Substitutions in a minibinder against a BSD domain-containing protein

The target was a eukaryotic BSD domain-containing protein, or possibly one domain of it: MGGGSSKELAAAEVWPPGWLEIPEGPRLIARTAILTISSMTPDEFCAMSGAPYCIPADQWDFAEFHAAAAAAVQEDAKINKLTYACVPRRMDESDFWRLYFSKVLYILDSVKQHGTYPPPVAEPSAAPPPQQPSEEDRGCLVQ

The starting design was a helical minibinder of 79 residues: QSSSASERAARKFYRAQGLAYYIQASSLGVEEAPEDYLEYLKRKRREAMEEIREFLAEDTPEIREYAPYAEEILRLLEQ

Predicted structure:
Amino acid sequence: MGGGSSKELAAAEVWPPGWLEIPEGPRLIARTAILTISSMTPDEFCAMSGAPYCIPADQWDFAEFHAAAAAAVQEDAKINKLTYACVPRRMDESDFWRLYFSKVLYILDSVKQHGTYPPPVAEPSAAPPPQQPSEEDRGCLVQ
Amino acid sequence: QSSSASERAARKFYRAQGLAYYIQASSLGVEEAPEDYLEYLKRKRREAMEEIREFLAEDTPEIREYAPYAEEILRLLEQ
Repeated sequence: MGGGSSKELAAAEVWPPGWLEIPEGPRLIARTAILTISSMTPDEFCAMSGAPYCIPADQWDFAEFHAAAAAAVQEDAKINKLTYACVPRRMDESDFWRLYFSKVLYILDSVKQHGTYPPPVAEPSAAPPPQQPSEEDRGCLVQ
Repeated sequence: QSSSASERAARKFYRAQGLAYYIQASSLGVEEAPEDYLEYLKRKRREAMEEIREFLAEDTPEIREYAPYAEEILRLLEQ
């Protein structure tokens, strides 16, 4: 038996989660916006806790994001300074990364949906985007 | 032999490995870190090492598959 399958051990390196699914051009837009998160003041950063895009604390599992956080620290030299100003005095470490990745995922979602960030002018309050279209079930026979 | 037991062992190892990488990355840029943050990092490093030791203490075939890799991570954290 060879020592552990490398594919199971190597799965930890992607930052941010899922960003490689974005086409290369919009990817650059997302990266540029993500790199500005660490330029926030501690007060601006902490204020994100009130934003509607924030992952609720009870849905956040920092352990699933440790490798992404490691990559983020390597890719963005400013994150450490923001961390020093916020953790542990203003928030715990898990909450810091919850706010950070909440913003990251919001930026990525904007770029996935619209090709850009910030998103275009908000639409009037409309129904939520259609659910994944369920193909009409031909077996039901009623139109 | 259960693929569910193997998936659980892989997940435990992956989570421990991610934590170790995160601690190592956070330790590289500490030149202006406040003293209370440095003490916090020392505590997190000890917690990560203990998590890896607990992982290794589970004596199942699925866990033993990861043992060489977990021991290497433990050595890196001890430096």

All structures and outcomes here were computed, and none rests on a binding measurement.

On the binder's first helix, Arg11 formed a salt bridge with target Glu64, and Arg15 with target Asp61 and Glu64. Binder Leu19 and Ala25 rested on target His66 and Ala70, respectively. Between them, Tyr22 lay against target Phe62, His66, Ala69 and Ala70, and both contacted and hydrogen-bonded to target Glu93 and Trp97. The binder's following loop met target Tyr84, and its second helix reached target Thr83, Tyr84, Val87 and Glu93. Each variant was compared with the template, the best design up to that point.

1. R15K+A33W changed the arginine paired with target Asp61 and Glu64, and the loop alanine against target Tyr84. Predicted binding was greatly reduced, and the starting design remained the template. No reliable binding mode emerged. Lysine keeps the charge but has less reach and hydrogen-bonding capacity, while tryptophan may have crowded the loop; either could have been responsible.

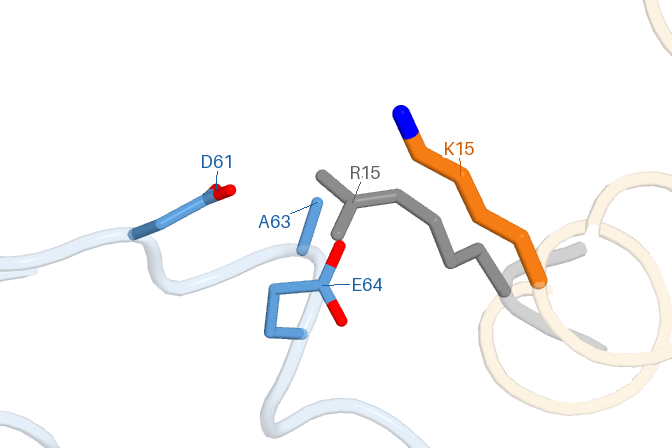
R15K near target Asp61, Ala63 and Glu64, with the old side chain in gray, the new one in orange and target residues in blue. Each close-up shows one of several predicted models, with close polar atoms joined by dashes; the discussion ignores those that don't recur across predictions.

2. In Q24E+V30A+D36E+L76I, only the loop residue Val30 had touched the target, grazing Tyr84. The variant scored above the starting design and became the template. The binder shifted, its Glu36 on the second helix reached target Pro88, and its Tyr37 gained a hydrogen bond to target Glu93. Glutamate's extra length may have helped, although no substitution was tested alone.

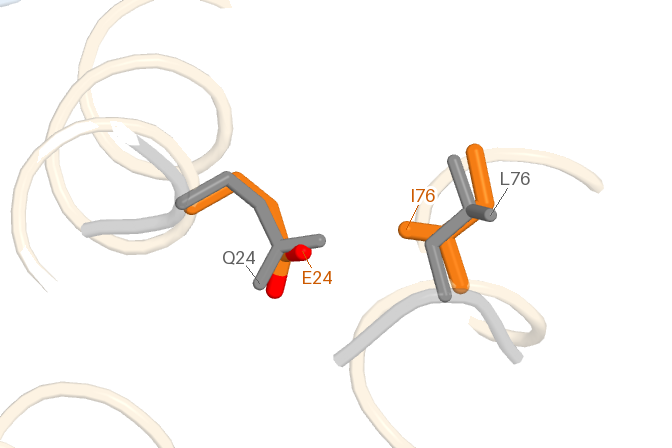
Q24E and L76I, with no target residue close enough to be drawn.

3. Q17R+I23V altered first-helix residues that had no stable contact with the target. The calculation favored the pair, and both were carried forward. The binder moved and its Arg17 brushed target Leu9, but so faint a contact does not explain the gain.

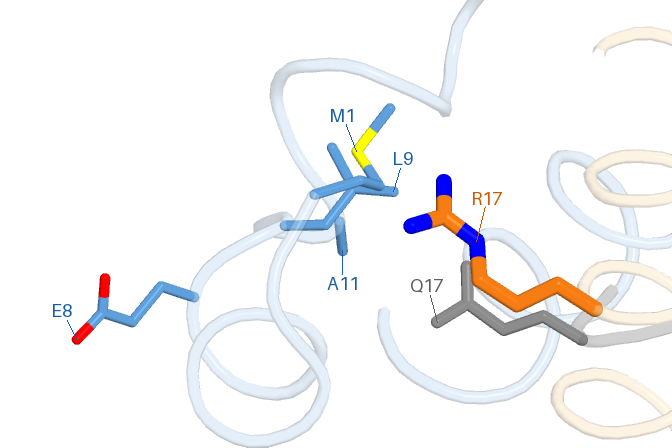
Q17R with target Met1, Glu8, Leu9 and Ala11.

4. F13Y+A33E combined a first-helix position away from the interface with the alanine on target Tyr84. The result was a large predicted loss, and the template was kept. The complex could not be placed with confidence. A charged glutamate may sit poorly against an aromatic ring, or the new hydroxyl at position 13 may have disturbed the binder's own packing.

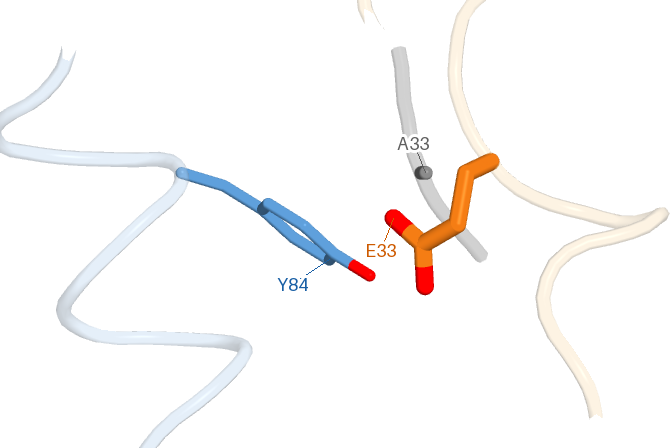
A33E beside target Tyr84, with the variant superimposed on the earlier design's pose.

5. F13L+E32V+Y37F+K44N included Tyr37, which lay on target Thr83 and Tyr84 and hydrogen-bonded to target Glu93. Binder Glu32 grazed target Tyr84, Lys44 grazed target His66 and Glu93, and Phe13 made no lasting contact. This variant scored far below the template and was dropped. It had no dependable pose. Removing both a hydroxyl and a positive charge near target Glu93 was one plausible cause.

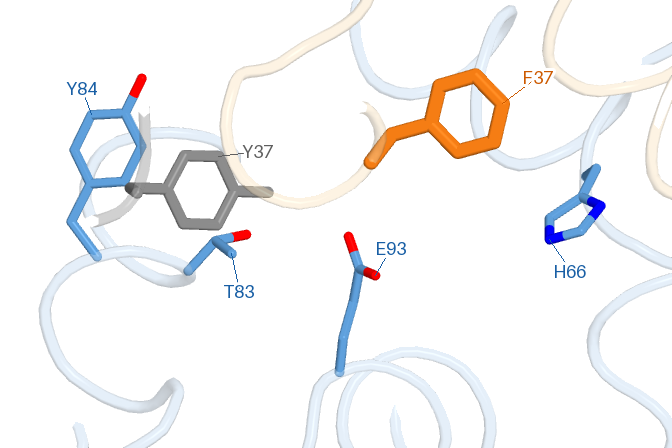
Y37F with target His66, Thr83, Tyr84 and Glu93, the variant overlaid on the earlier design's pose.

6. L19I+Y69F replaced the leucine on target His66 and a third-helix tyrosine that no longer held a steady contact. The pair was computed to be strongly unfavorable and was set aside. In the shifted complex, binder Ile19 still met target His66, Lys44 hydrogen-bonded to that histidine, and Phe69 skimmed target Lys7. These contacts do not account for the loss, though β-branched isoleucine generally suits a helix less well than leucine.

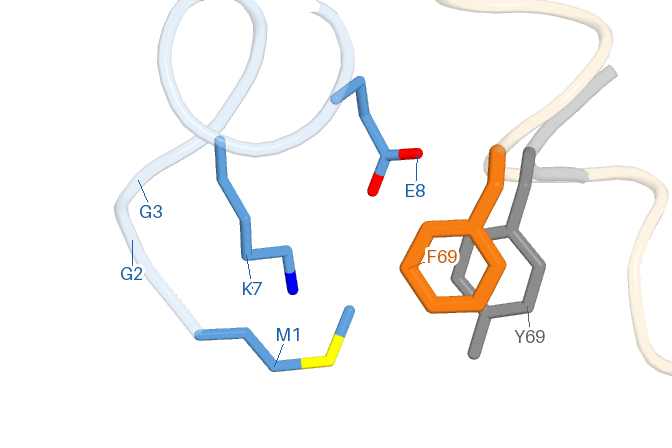
Y69F with target Met1, Gly2, Gly3, Lys7 and Glu8.

7. Y14N+Y21D exchanged first-helix tyrosines for small polar residues. Tyr14 had been free of the target, and Tyr21 lightly touched target Leu9 and Ala70. Predicted binding was essentially unchanged, so the template stayed. Binder Asp21 remained just within reach of target Ala70, suggesting that neither ring contributed much at this stage.

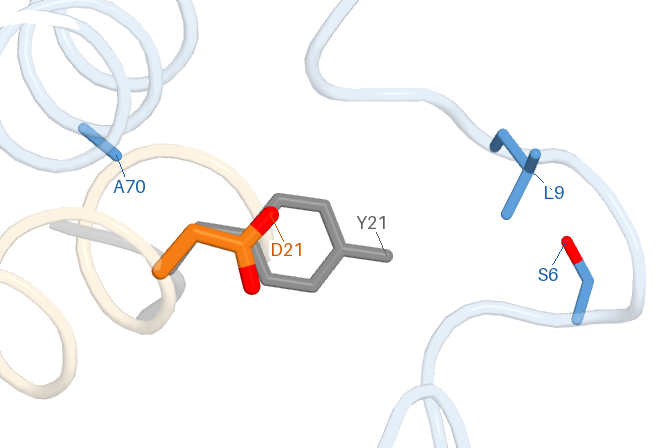
Y21D with target Ser6, Leu9 and Ala70.

8. R11N+F13M+K44R+Y69L involved the arginine paired with target Glu64, the lysine at the edge of target His66 and Glu93, and two residues without steady contacts. The calculation disfavored the combination, which was not kept. Binder Asn11 lost the salt bridge, while Arg44 gained one with target Glu93 and a hydrogen bond to target His66. New polar contacts thus did not guarantee a better design, and the source of the loss was unclear.

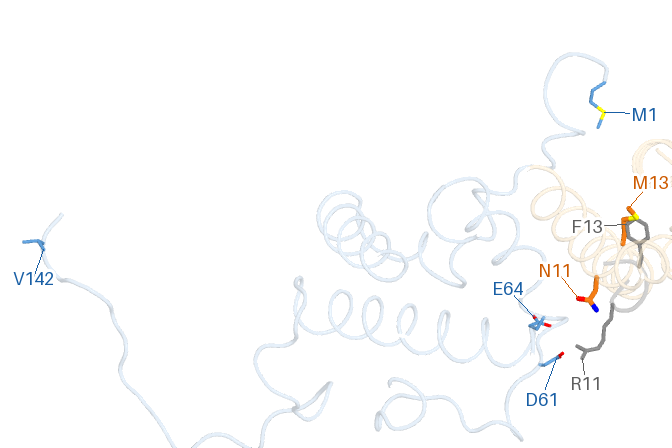
R11N and F13M with target Met1, Asp61, Glu64 and Val142.

9. E36D+E72I shortened the glutamate that now only brushed target Pro88 and replaced a third-helix glutamate off the interface. The variant scored about level with the template and did not replace it. Binder Asp36 formed a salt bridge with target Arg89. Such a pair may be worth little at an exposed edge, where water competes for both charges.

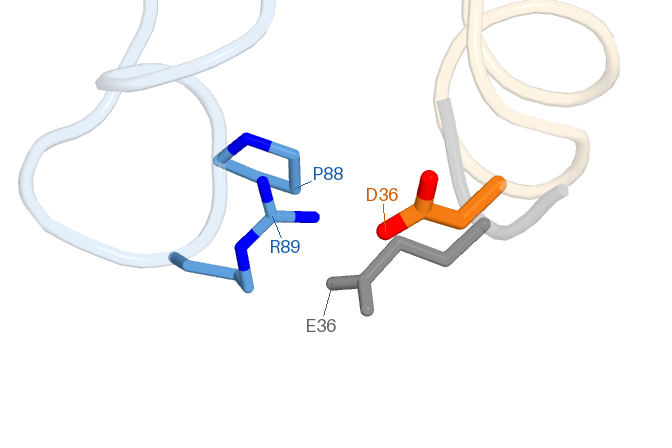
E36D beside target Pro88 and Arg89.

10. Y22L+I52L changed the tyrosine set among target Phe62, His66, Ala69, Ala70, Glu93 and Trp97, along with a second-helix residue that made no contact. A predicted loss followed, and the template was retained. Binder Leu22 kept the rest of that site but let go of target Glu93 and Trp97, probably because it is shorter and cannot hydrogen-bond. New bonds from the backbone of binder Ala25 and Leu28 to target Asn80 apparently did not compensate.

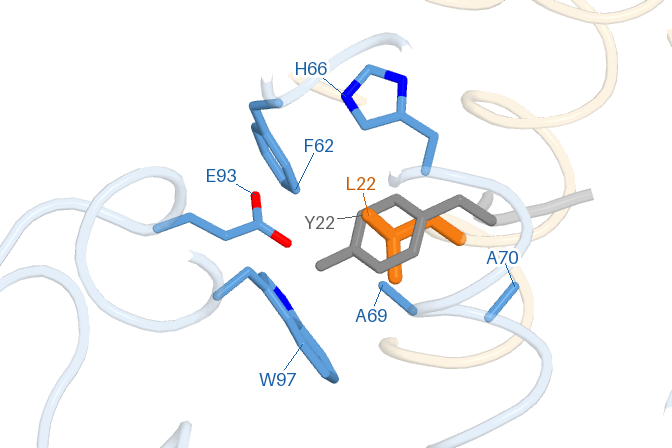
Y22L among target Phe62, His66, Ala69, Ala70, Glu93 and Trp97.

11. Y14D+R15A paired a noncontacting tyrosine with the arginine bridging target Asp61 and Glu64. Predicted binding fell sharply, and neither substitution was kept. Binder Ala15 no longer engaged the target. Since position 14 had accepted asparagine in variant 7, the missing arginine was the likelier cause, though Asp14 also added negative charge near an acidic patch.

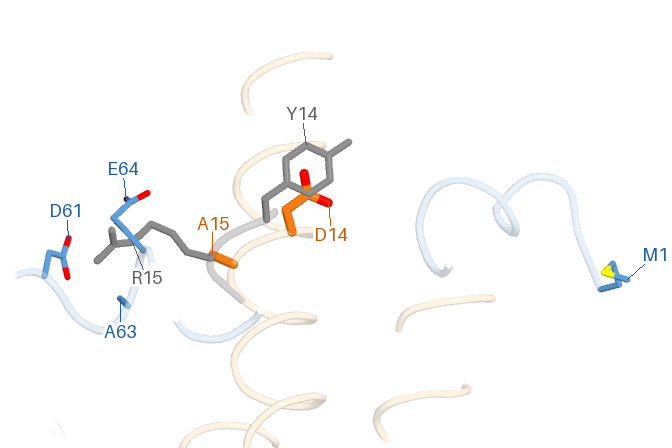
R15A and Y14D with target Met1, Asp61, Ala63 and Glu64.

12. Y40L+E51Q lay on the second helix, where Tyr40 leaned on and hydrogen-bonded to target Glu93, and Glu51 had no stable partner. The variant scored far above the template and took its place. Binder Leu40 kept contact with target Glu93 without the hydrogen bond, and Tyr22 moved off target Ala70. The smaller side chain may have let the helices settle better, with binder Lys44 now forming a salt bridge to target Glu93. Removing the charge at position 51 could also have contributed.

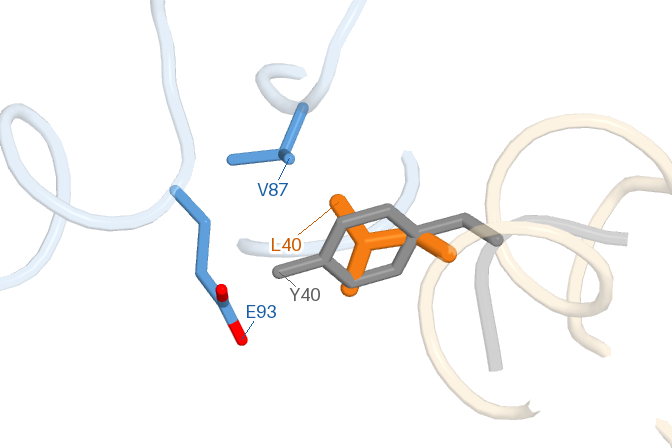
Y40L beside target Val87 and Glu93.

13. Y22D+E72F replaced the tyrosine bonded to target Glu93 and Trp97, and a glutamate now close to the like charge of target Glu8. The calculation strongly disfavored the pair, leaving the template in place. No trustworthy pose was found. Aspartate would leave a largely nonpolar site underfilled and bring negative charge toward target Glu93, probably outweighing any relief at position 72.

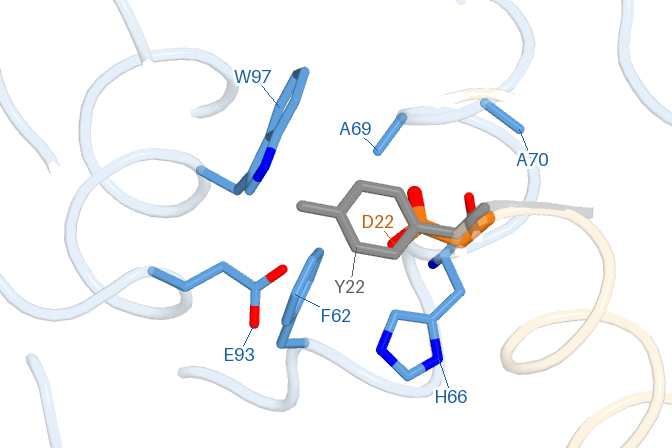
Y22D with target Phe62, His66, Ala69, Ala70, Glu93 and Trp97, the variant superimposed on the earlier design's pose.

14. Y21A+Y22F+E32G+L40F altered Tyr21, now seated on target Leu9, as well as Tyr22 in its site, Glu32 near target Tyr84 and Leu40 on target Glu93. It scored below the template and was discarded. Binder Phe22 filled the site but lacked the hydrogen bonds to target Glu93 and Trp97, which suggested a role for the hydroxyl. Losing the contact with target Leu9, or restoring a ring at position 40, might also have mattered.

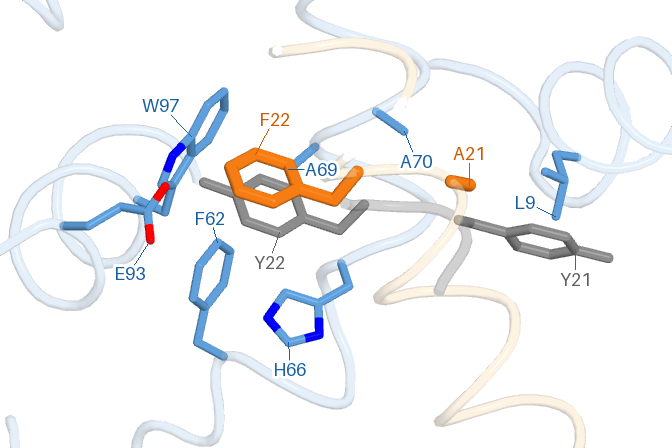
Y22F and Y21A with target Leu9, Phe62, His66, Ala69, Ala70, Glu93 and Trp97.

15. A25F+A30F enlarged a helix alanine on target Ala70 and Val73 and a loop alanine grazing target Tyr84. The change was computed to be highly unfavorable and was not adopted. The binder shifted, with Phe25 also reaching target Gln74 and Phe30 still hardly engaged. A ring at position 25 may have wedged apart helices that alanine allowed to lie close.

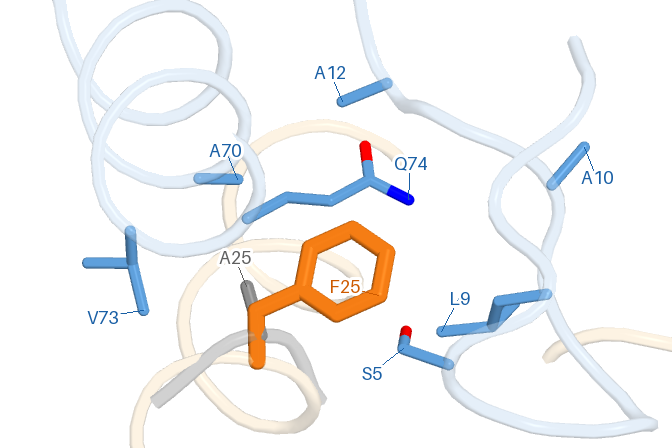
A25F with target Leu9, Ala70, Val73 and Gln74.

16. R11I+E36D changed the arginine paired with target Glu64 and the glutamate that now met target Pro88 and paired with target Arg89. Predicted binding hardly moved, and the template stood. Both substituted positions lost their salt bridges, although binder Asp36 still touched target Pro88. Those bridges therefore seemed dispensable, making the lost Arg11 bridge a weak explanation for variant 8.

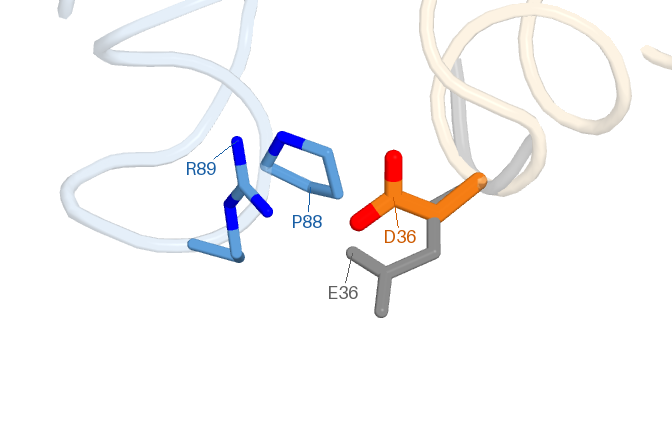
E36D beside target Pro88 and Arg89, with the old binder overlaid on the new pose.

17. R15E+A33M reversed the charge facing target Asp61 and Glu64 and lengthened the residue on target Tyr84. The predicted loss was large, and the variant was rejected. Binder Glu15 sat near target Asp61, where repulsion was likely. Binder Met33 spread onto target Asn80 and Lys81, but the shifted pose lost contacts with target Leu9, His66 and Pro88.

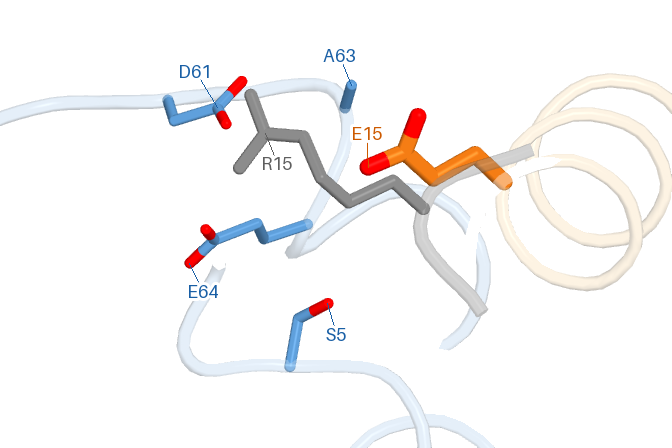
R15E with target Asp61, Ala63 and Glu64.

18. Y22G+L40H removed the side chain bonded to target Glu93 and Trp97 and replaced the leucine on target Glu93. The variant scored far below the template and was not carried forward. The binder adopted a different pose, with Gly22 scarcely reaching target Phe62 and Glu93, and His40 hydrogen-bonding to target Asp92 and Glu93. Glycine probably both emptied the site and weakened the helix.

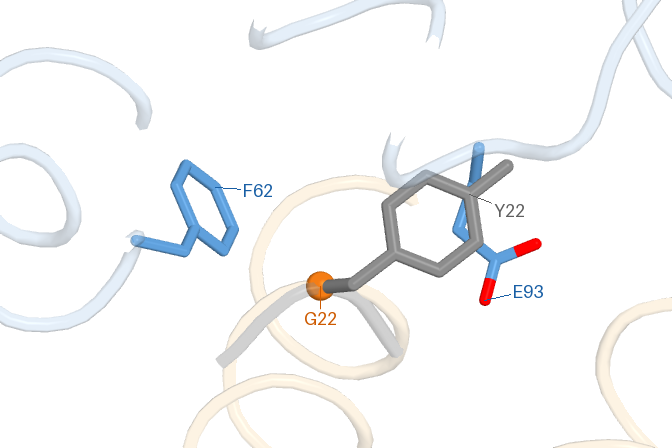
Y22G with target Phe62 and Glu93, the old binder superimposed on the new pose.

The best design was variant 12, carrying Q17R+I23V+Q24E+V30A+D36E+Y40L+E51Q+L76I. It had a confidently modelled interface, and its predicted binding was far better than that of the starting design.

Final sequence: QSSSASERAARKFYRARGLAYYVEASSLGAEEAPEEYLELLKRKRREAMEQIREFLAEDTPEIREYAPYAEEILRILEQ

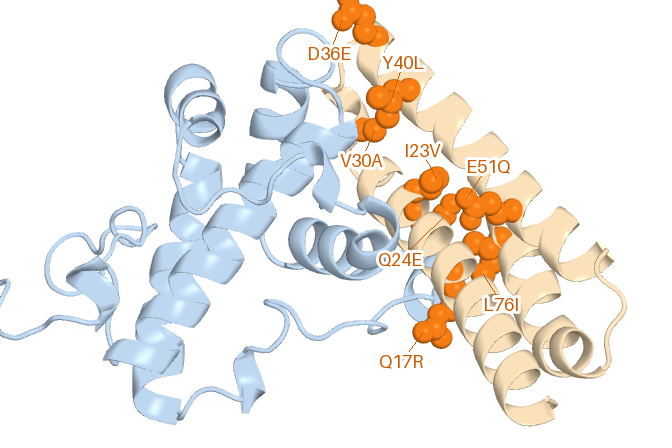
The whole final complex, with the target in pale blue, the binder in pale orange and side chains that differ from the start as orange spheres.

Because substitutions always came in groups, the lessons for individual positions are inferences. Above all, the predictions favored tyrosine at binder position 22, with its ring against target Phe62, His66 and Ala69 and its hydroxyl bonded to target Glu93 and Trp97. They also favored arginine at 15, facing target Asp61 and Glu64. Every variant that replaced either residue scored lower.

Around these anchors, the predictions favored alanine at binder positions 25 and 33, against target Ala70, Val73 and Tyr84. The best design also had leucine at 19 on target His66, tyrosine at 37 along target Thr83, Tyr84 and Val87, and leucine at 40 with lysine at 44 beside target Glu93. Salt bridges from binder positions 11 and 36 appeared optional. The calculations argued against acidic residues at 15 or 22 and added bulk at 25 or 33, and suggested caution with binder Phe13, which was replaced only in losing variants despite making no steady target contact.